Design review of a minibinder against a bacterial MarR family transcriptional regulator

The target was a bacterial MarR family transcriptional regulator: MAQTPRVQIRRIYDDPEDSDGARILVDRLWPRGISKDRAQLTDWCKEVAPSTDLRKWYSHDPARFDEFADRYRTELTSDDEQKAALQKLKSFVAEGPVTLLTATKEPKISEAEVLLRMLTGH

The starting minibinder was: SYIRRLLYRVNIYYRRMVARLRRVLAQGGSPAALFAFYAETAREVGLSDEEAEEFARYVEREAGGRELAAWEVQMLLRRFIRERRRQ

Backbone model:
Amino acid sequence: MAQTPRVQIRRIYDDPEDSDGARILVDRLWPRGISKDRAQLTDWCKEVAPSTDLRKWYSHDPARFDEFADRYRTELTSDDEQKAALQKLKSFVAEGPVTLLTATKEPKISEAEVLLRMLTGH
Amino acid sequence: SYIRRLLYRVNIYYRRMVARLRRVLAQGGSPAALFAFYAETAREVGLSDEEAEEFARYVEREAGGRELAAWEVQMLLRRFIRERRRQ
């Protein structure tokens, strides 16, 4: 088979592909306009999402992304619920390819990008 | 739709399939045991007995003698299900 990325990000609104592996939604809130049938999720890992305060502060401001990423990584390594959720994501990656799904219009400055970097670091 | 419901089950039953494949491989992974595993995987998501055997033969053709990882079996099952509506 052709090389499939170990972890990738797609918008939940994109059509699912056979090669997506485990399809995991990482947004805290269910995206508007998507039924469960259409989403074809393996899991909704909403517990991994940034804290509400962090998300509100960030507001998807590109100038804040580096600080957001640092603060989010700190949450993921210190908050028990987010830590457990991250470990669940790591277990999916150990089993095969993972597609992180988000409704965010700019995935490269999203929480999913931070997760991608943590799951594929080193 | 019927196709989307099948694909939904493929996704939510993935970890069950991973666990079953691990058991089959731990017991030696004979061609007969793998064929049975592929057919059972298809039946679990709702395909008929006839469709399940067809899927198992499809997997054997696509594998070409390679030992497949669970995610590759899942990918082939999704493809098999989607291609049925083109027939």
């Amino acid at each position: 088979m052709a090389q499939t990325p170990r972890v990738q990000i797609r918008r939940i609104y994109d059509d699912p592909e056979d090669s997506d592996g485990a399809r995991i939604l990482v947004d805290r809130l269910w995206p508007r306009g998507i039924s469960k049938d259409r989403a074809q999720l393996t899991d909704w890992c909403k517990e991994v999402a940034p804290s509400t305060d962090l998300r509100k502060w960030y507001s998807h401001d590109p100038a804040r992304f580096d600080e957001f990423a640092d603060r989010y990584r700190t949450e993921l390594t210190s908050d028990d619920e987010q830590k457990a959720a991250l470990q669940k994501l790591k277990s999916f990656v150990a089993e095969g390819p993972v597609t992180l799904l988000t409704a965010t219009k700019e995935p490269k400055i999203s929480e999913a990008e931070v997760l991608l970097r943590m799951l594929t670091g080193h | 739709s019927y196709i989307r419901r099948l694909l939904y089950r493929v996704n939510i039953y993935y970890r069950r399939m991973v666990a079953r494949l691990r058991r089959v491989l731990a017991q030696g992974g004979s061609p007969a045991a793998l064929f049975a595993f592929y057919a059972e995987t298809a039946r679990e998501v709702g395909l008929s007995d006839e469709e399940a055997e067809e899927f198992a033969r499809y997997v054997e053709r696509e594998a070409g003698g390679r030992e497949l990882a669970a995610w590759e079996v899942q990918m082939l099952l999704r493809r098999f299900i989607r291609e049925r509506r083109r027939q």

All structures and outcomes here were computed, and none was confirmed by experiment.

Round 1 tried N11I, and predicted affinity fell sharply. In helix 1 of the binder, Asn11 had hydrogen-bonded to the backbone of target Gln40 and rested against Gln40 and Leu41. An isoleucine side chain cannot make that bond, which may be part of why the variant had no reliable placement on the target.

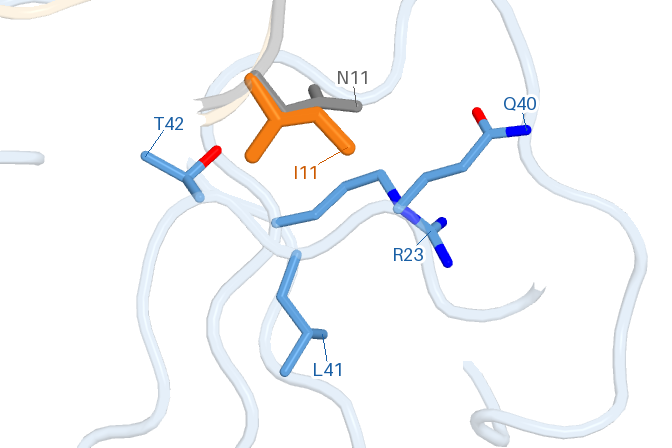
N11I is overlaid on the incumbent's pose near target Arg23, Gln40, Leu41 and Thr42, with the old side chain gray, the new one orange and target residues blue. Only one of the repeated predictions is pictured each time, with dashes for its possible hydrogen bonds; the discussion ignores those that don't recur across predictions.

Round 2, N11L/W71Y, came out far behind in the prediction. Leucine removed the amide of binder Asn11, while tyrosine shrank the ring that Trp71, in binder helix 4, had laid against target Gly96 and Pro97. No convincing complex emerged, and either change could have been responsible.

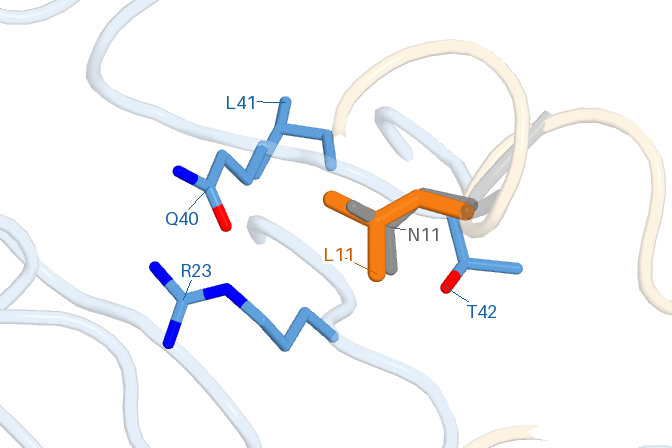
N11L is shown on the incumbent's pose beside target Arg23, Gln40, Leu41 and Thr42.

With N11W in round 3, predicted affinity was again much lower. The binding geometry was uncertain, but a bulky indole probably could not reproduce asparagine's close approach to the backbone of target Gln40.

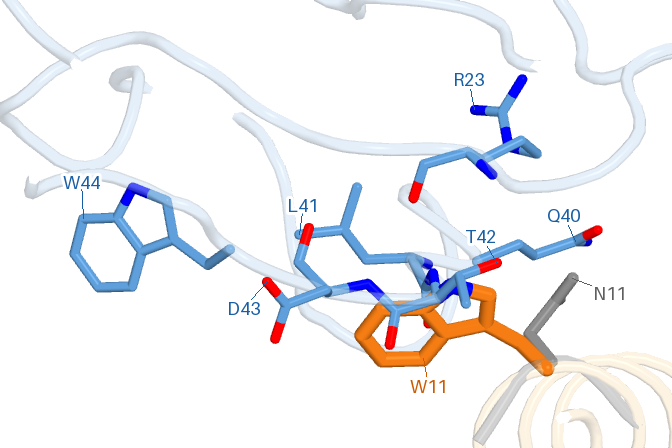
N11W is superimposed on the incumbent's pose near target Arg23 and Gln40 through Trp44.

Round 4 introduced Q74K/M75A in helix 4, giving what was expected to be a far weaker binder. Binder Gln74 had only grazed target Gly21 and Ala22, whereas Met75 had lain against target Met1, Asp18 and Ser19. Losing methionine's long side chain could explain the lack of a dependable pose, but so could the added lysine charge.

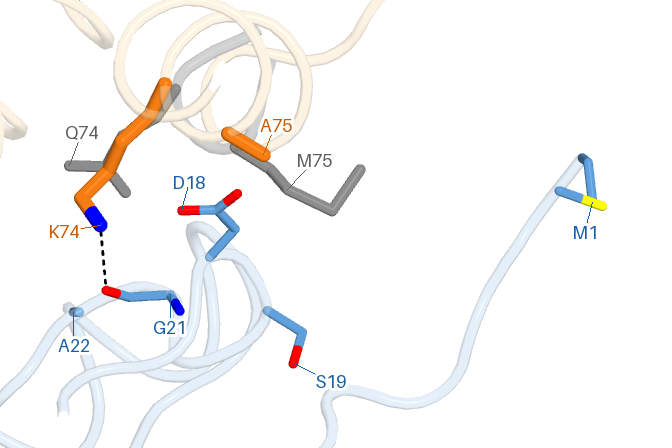
Q74K/M75A is shown with target Met1, Asp18, Ser19, Gly21 and Ala22.

In round 5, R4L/R78V lowered predicted affinity greatly. Arg4 in binder helix 1 had leaned on target Asp37 and Arg38. Arg78 in binder helix 4 had touched target Asp18 and hydrogen-bonded to the backbone of Asp18 and Gly21. Both long, charged side chains became shorter hydrocarbons, and the variant could not be placed with confidence. This round alone could not separate their effects.

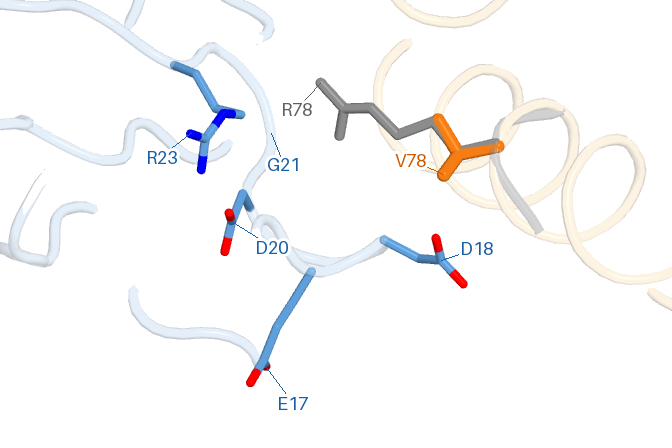
R78V is laid onto the incumbent's pose near target Glu17, Asp18, Asp20, Gly21 and Arg23.

Round 6 tested W71M, which finished far behind in the prediction. Binder Trp71 had covered target Gly96 and Pro97, a loop surface suited to a broad, flat ring. Flexible methionine presumably covered it less well, and no clear binding mode remained.

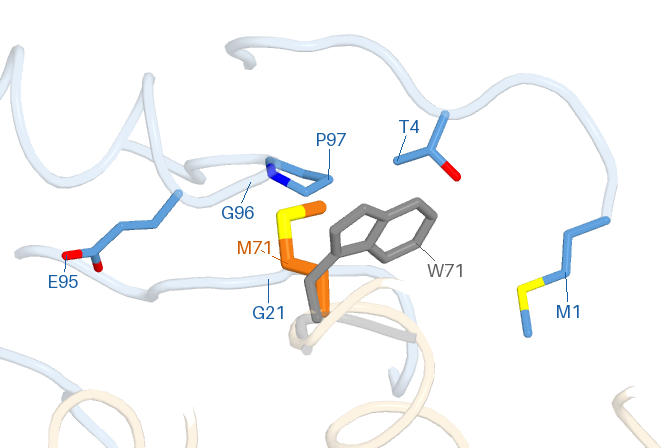
W71M is overlaid on the incumbent's pose, with target residues including Glu95, Gly96 and Pro97.

E72I, in round 7, left predicted affinity about level. Glu72 in binder helix 4 had touched target Met1, while isoleucine found no lasting partner. Binder Arg78 traded its packing and backbone bond at target Asp18 for a salt bridge to that residue and a hydrogen bond to Gln40, and binder Leu7 lost contact with Gln40. Glu72 appeared dispensable, but the starting design remained the incumbent.

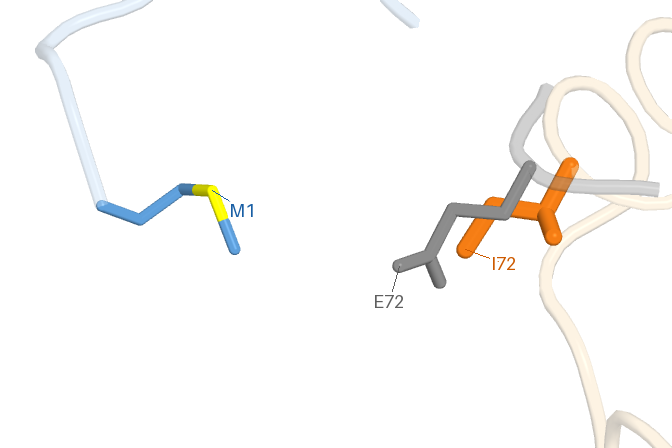
E72I is shown beside target Met1.

Round 8 made R78V alone, and predicted affinity rose sharply. Valine still lay against target Asp18 but gave up arginine's bonds to the target backbone. Binder Arg82 meanwhile exchanged its salt bridge with Asp18 for a hydrogen bond to the backbone of target Pro16. A compact side chain may have let helix 4 settle better on this loop, though the contacts did not clearly explain so large a gain. The result also implicated R4L in the loss of round 5. R78V was carried forward in the new incumbent.

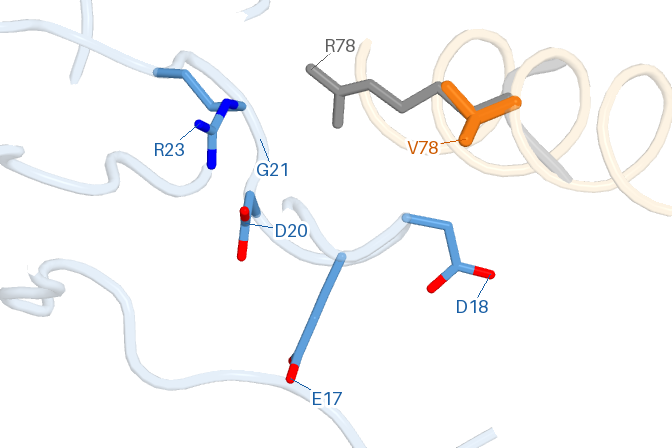
R78V is shown with target Glu17, Asp18, Asp20, Gly21 and Arg23.

Round 9 applied R79V next door, and predicted affinity dropped steeply. In the incumbent, binder Arg79 had formed a salt bridge with target Asp18. Valine could not pair with that carboxylate, and no trustworthy pose was found. The bridge may have mattered especially because binder Arg82 no longer supplied one.

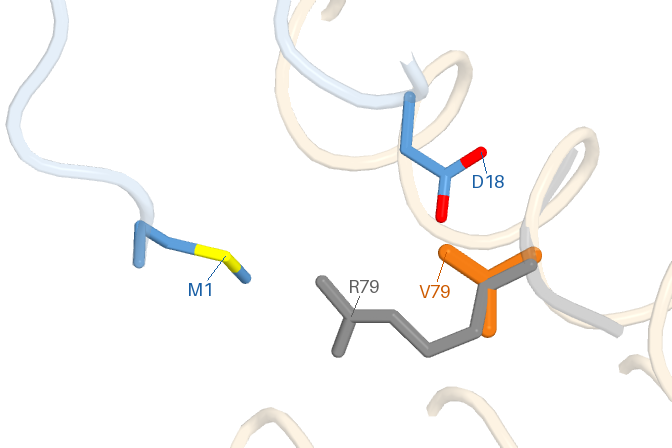
R79V appears with target Met1 and Asp18.

The round 10 variant, N11S/M17F, was expected to be a much weaker binder. Binder Asn11 had still nestled against target Gln40 and Leu41, although without its backbone bond in this incumbent, while Met17, also in helix 1, had no consistent target contact. Serine may have been too short, or phenylalanine may have disturbed the binder's fold. The modelled complex was too uncertain to tell.

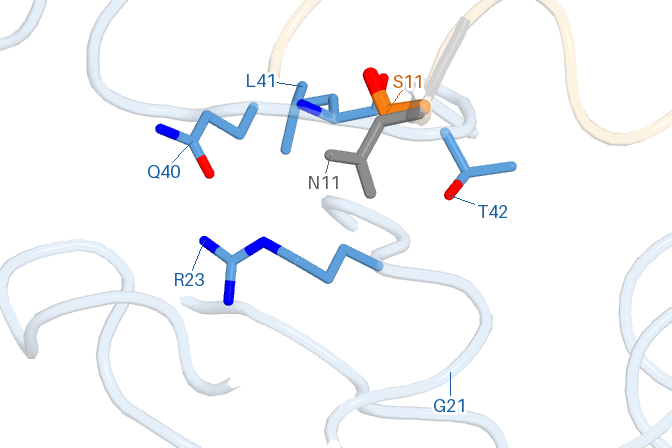
N11S is placed on the incumbent's pose near target Gly21, Arg23, Gln40, Leu41 and Thr42.

In round 11, Y8Q made little difference to predicted affinity. Tyr8 in binder helix 1 had rested on target Lys36 and Asp37. Glutamine kept only the Asp37 contact, and binder Asn11 gained a hydrogen bond to target Thr42. The aromatic ring seemed unnecessary, but the change was not kept.

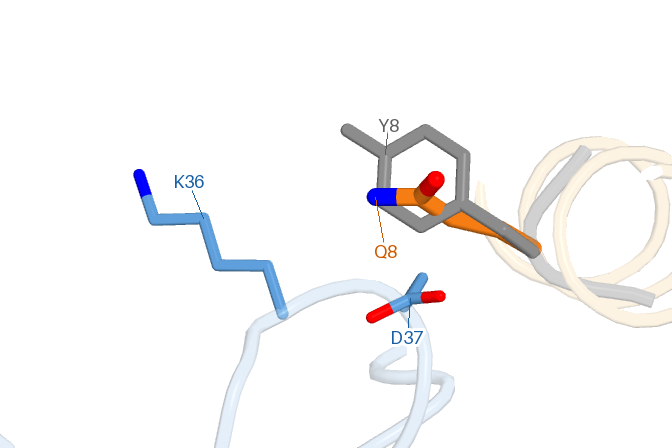
Y8Q is shown beside target Lys36 and Asp37.

Round 12 brought N11G/R15E and a large fall in predicted affinity. Arg15 in binder helix 1 had hydrogen-bonded to target Ser91, lain against Phe92 and formed a salt bridge with Glu95. Glutamate would be expected to repel Glu95, while glycine removed the side chain facing target Gln40 and Leu41 and could have loosened the helix. Either might account for the poorly defined complex.

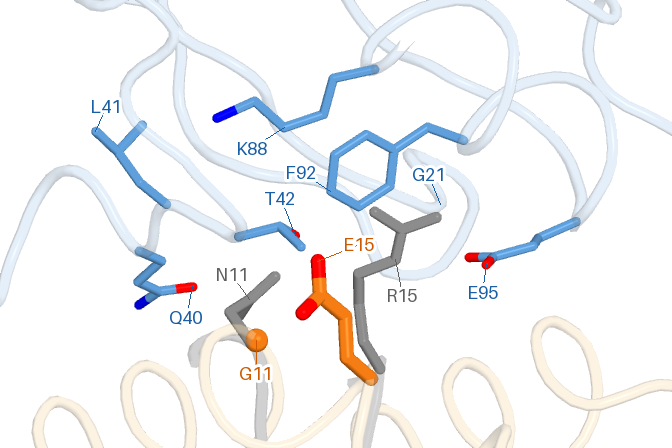
N11G/R15E is overlaid on the incumbent's pose, with target residues including Gln40, Leu41, Phe92 and Glu95.

R15E/V78I, in round 13, also came out far behind in the prediction. It repeated the charge reversal opposite target Glu95 and slightly enlarged the side chain next to target Asp18, leaving no credible pose. R15E was the likelier cause, given its chemistry and the previous round, but it was never tested alone.

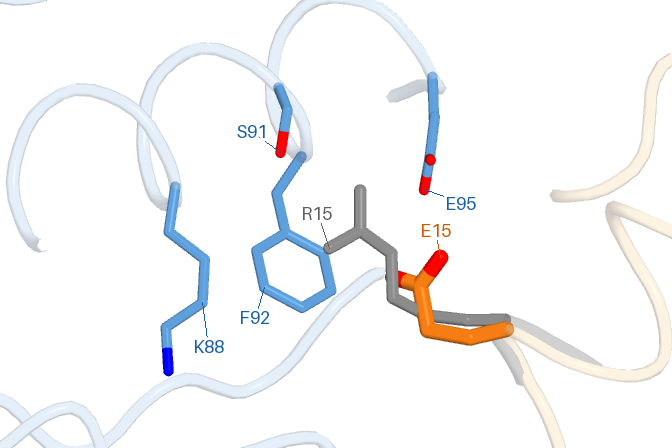
R15E is shown on the incumbent's pose with target Lys88, Ser91, Phe92 and Glu95.

Round 14 tried L7I in helix 1, and predicted affinity was far lower. Isoleucine touched target Gln40 just as leucine had, and the only contact lost was the bond from binder Arg82 to the backbone of target Pro16. Branching nearer the backbone may have shifted the helix, but the contacts did not explain the size of the drop.

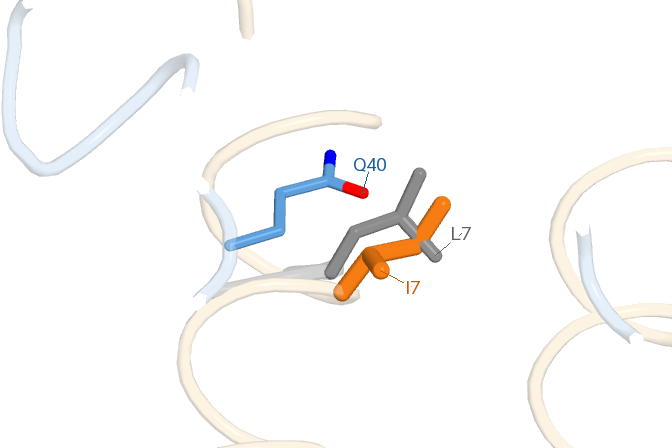
L7I is shown next to target Gln40.

With R4I/Y8F in round 15, the design was expected to bind far more weakly. Binder Arg4 had lain against target Arg38 despite their like charges, and binder Tyr8 against target Lys36 and Asp37. The variant had no settled position. Since position 8 had tolerated glutamine, and leucine at position 4 had already looked harmful, suspicion fell on R4I, although it was not isolated.

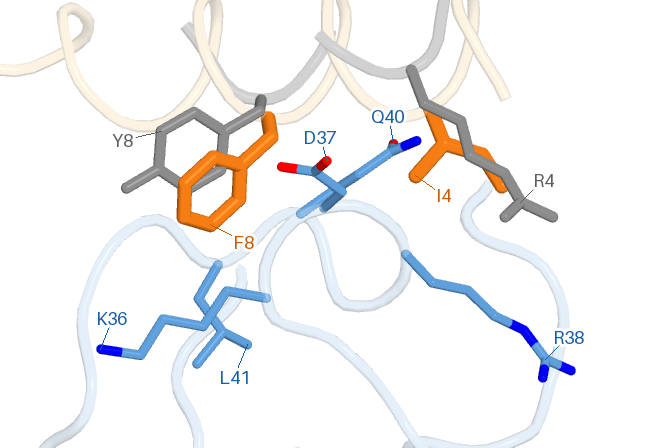
R4I/Y8F is laid onto the incumbent's pose near target Lys36, Asp37, Arg38, Gln40 and Leu41.

Round 16 introduced Y8N/V78R, which came out ahead in the prediction. Binder Asn8 touched target Gln40 in place of tyrosine's contacts with Lys36 and Asp37. The restored Arg78 stayed against target Asp18, adding a salt bridge to it and a hydrogen bond to Gln40. Elsewhere on the binder, Gln74 gained a bond to the backbone of target Gly21, Arg82 returned from target Pro16 to its salt bridge with Asp18, and Arg79 lost its own bridge. A smaller residue at position 8 may have allowed this polar network to form, but the gain over the incumbent belonged to the pair. Both changes were carried forward.

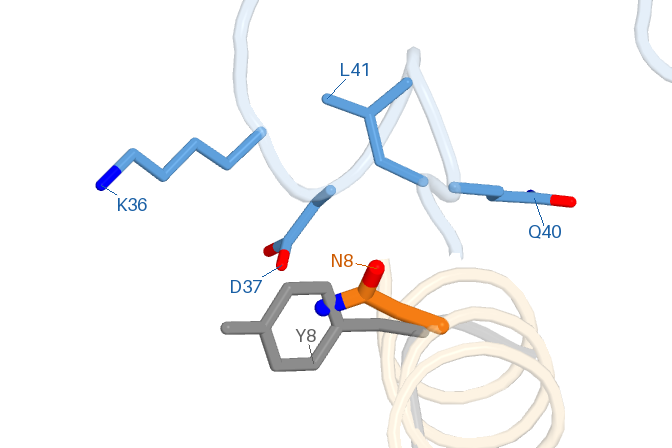
Y8N is shown with target Lys36, Asp37, Gln40 and Leu41.

In round 17, R79K left predicted affinity essentially unchanged. Lysine lay against target Asp18 as binder Arg79 had, suggesting that either long, positive side chain would serve. The incumbent was retained.

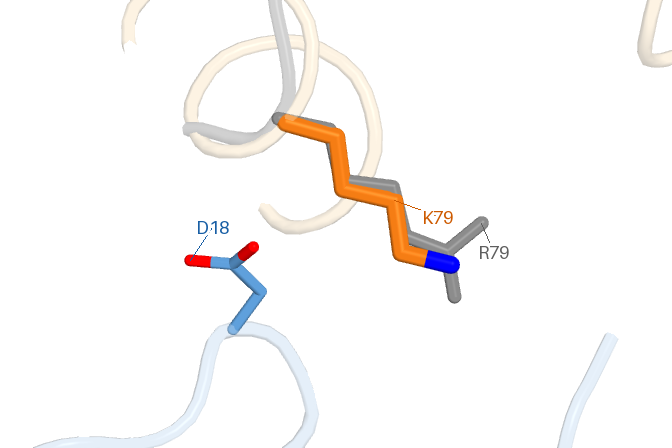
R79K is shown beside target Asp18.

The best design overall came from round 16: SYIRRLLNRVNIYYRRMVARLRRVLAQGGSPAALFAFYAETAREVGLSDEEAEEFARYVEREAGGRELAAWEVQMLLRRFIRERRRQ

Its modelled interface was confident, and its predicted affinity was far higher than that of the start. Because position 78 had returned to arginine, Y8N was the only net change and so accounted for that overall difference. Asn8 was never tested alongside Val78.

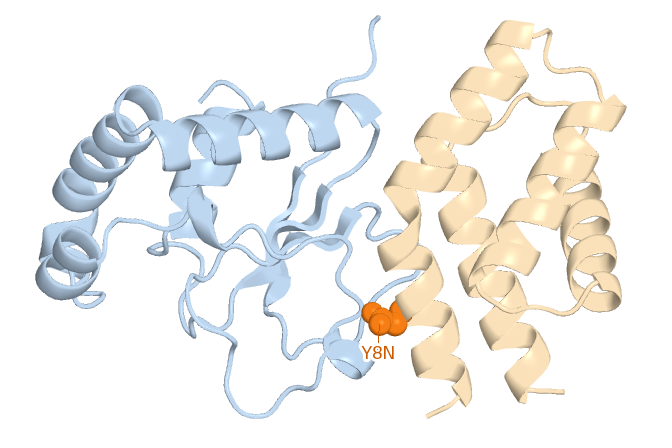
The whole final complex is shown with the target pale blue, the binder pale orange and the side chain changed by Y8N as orange spheres.

The predictions favored a binder that met the target's Gln40 loop and Ser91 to Glu95 with helix 1, and its Asp18 loop and Pro97 with helix 4. On helix 1, they favored small amides facing target Gln40: Asn8, where the longer glutamine brought no gain in the Val78 background, and Asn11, where every variant lost ground, though only isoleucine and tryptophan were tested alone. They preferred leucine to isoleucine at binder position 7. Paired changes argued for keeping binder Arg15 opposite target Glu95 and for keeping Arg4. Binder Tyr14 and Val18 touched target Thr42 and Glu95, respectively, but were never varied.

On helix 4, the predictions favored the broad ring of Trp71 against target Pro97 and positive side chains around target Asp18, supplied by binder Arg78, Arg82 and either arginine or lysine at 79. Position 78 depended on context, since valine did far better than arginine while Tyr8 was present. Binder Gln74 and Met75 were best left in place on the evidence of one paired change, whereas position 72 tolerated isoleucine. The changes to avoid, as modelled, were hydrophobic replacements at binder positions 4 and 11, an acid at 15, loss of the ring at 71, and beta-branched residues at 7 and 79.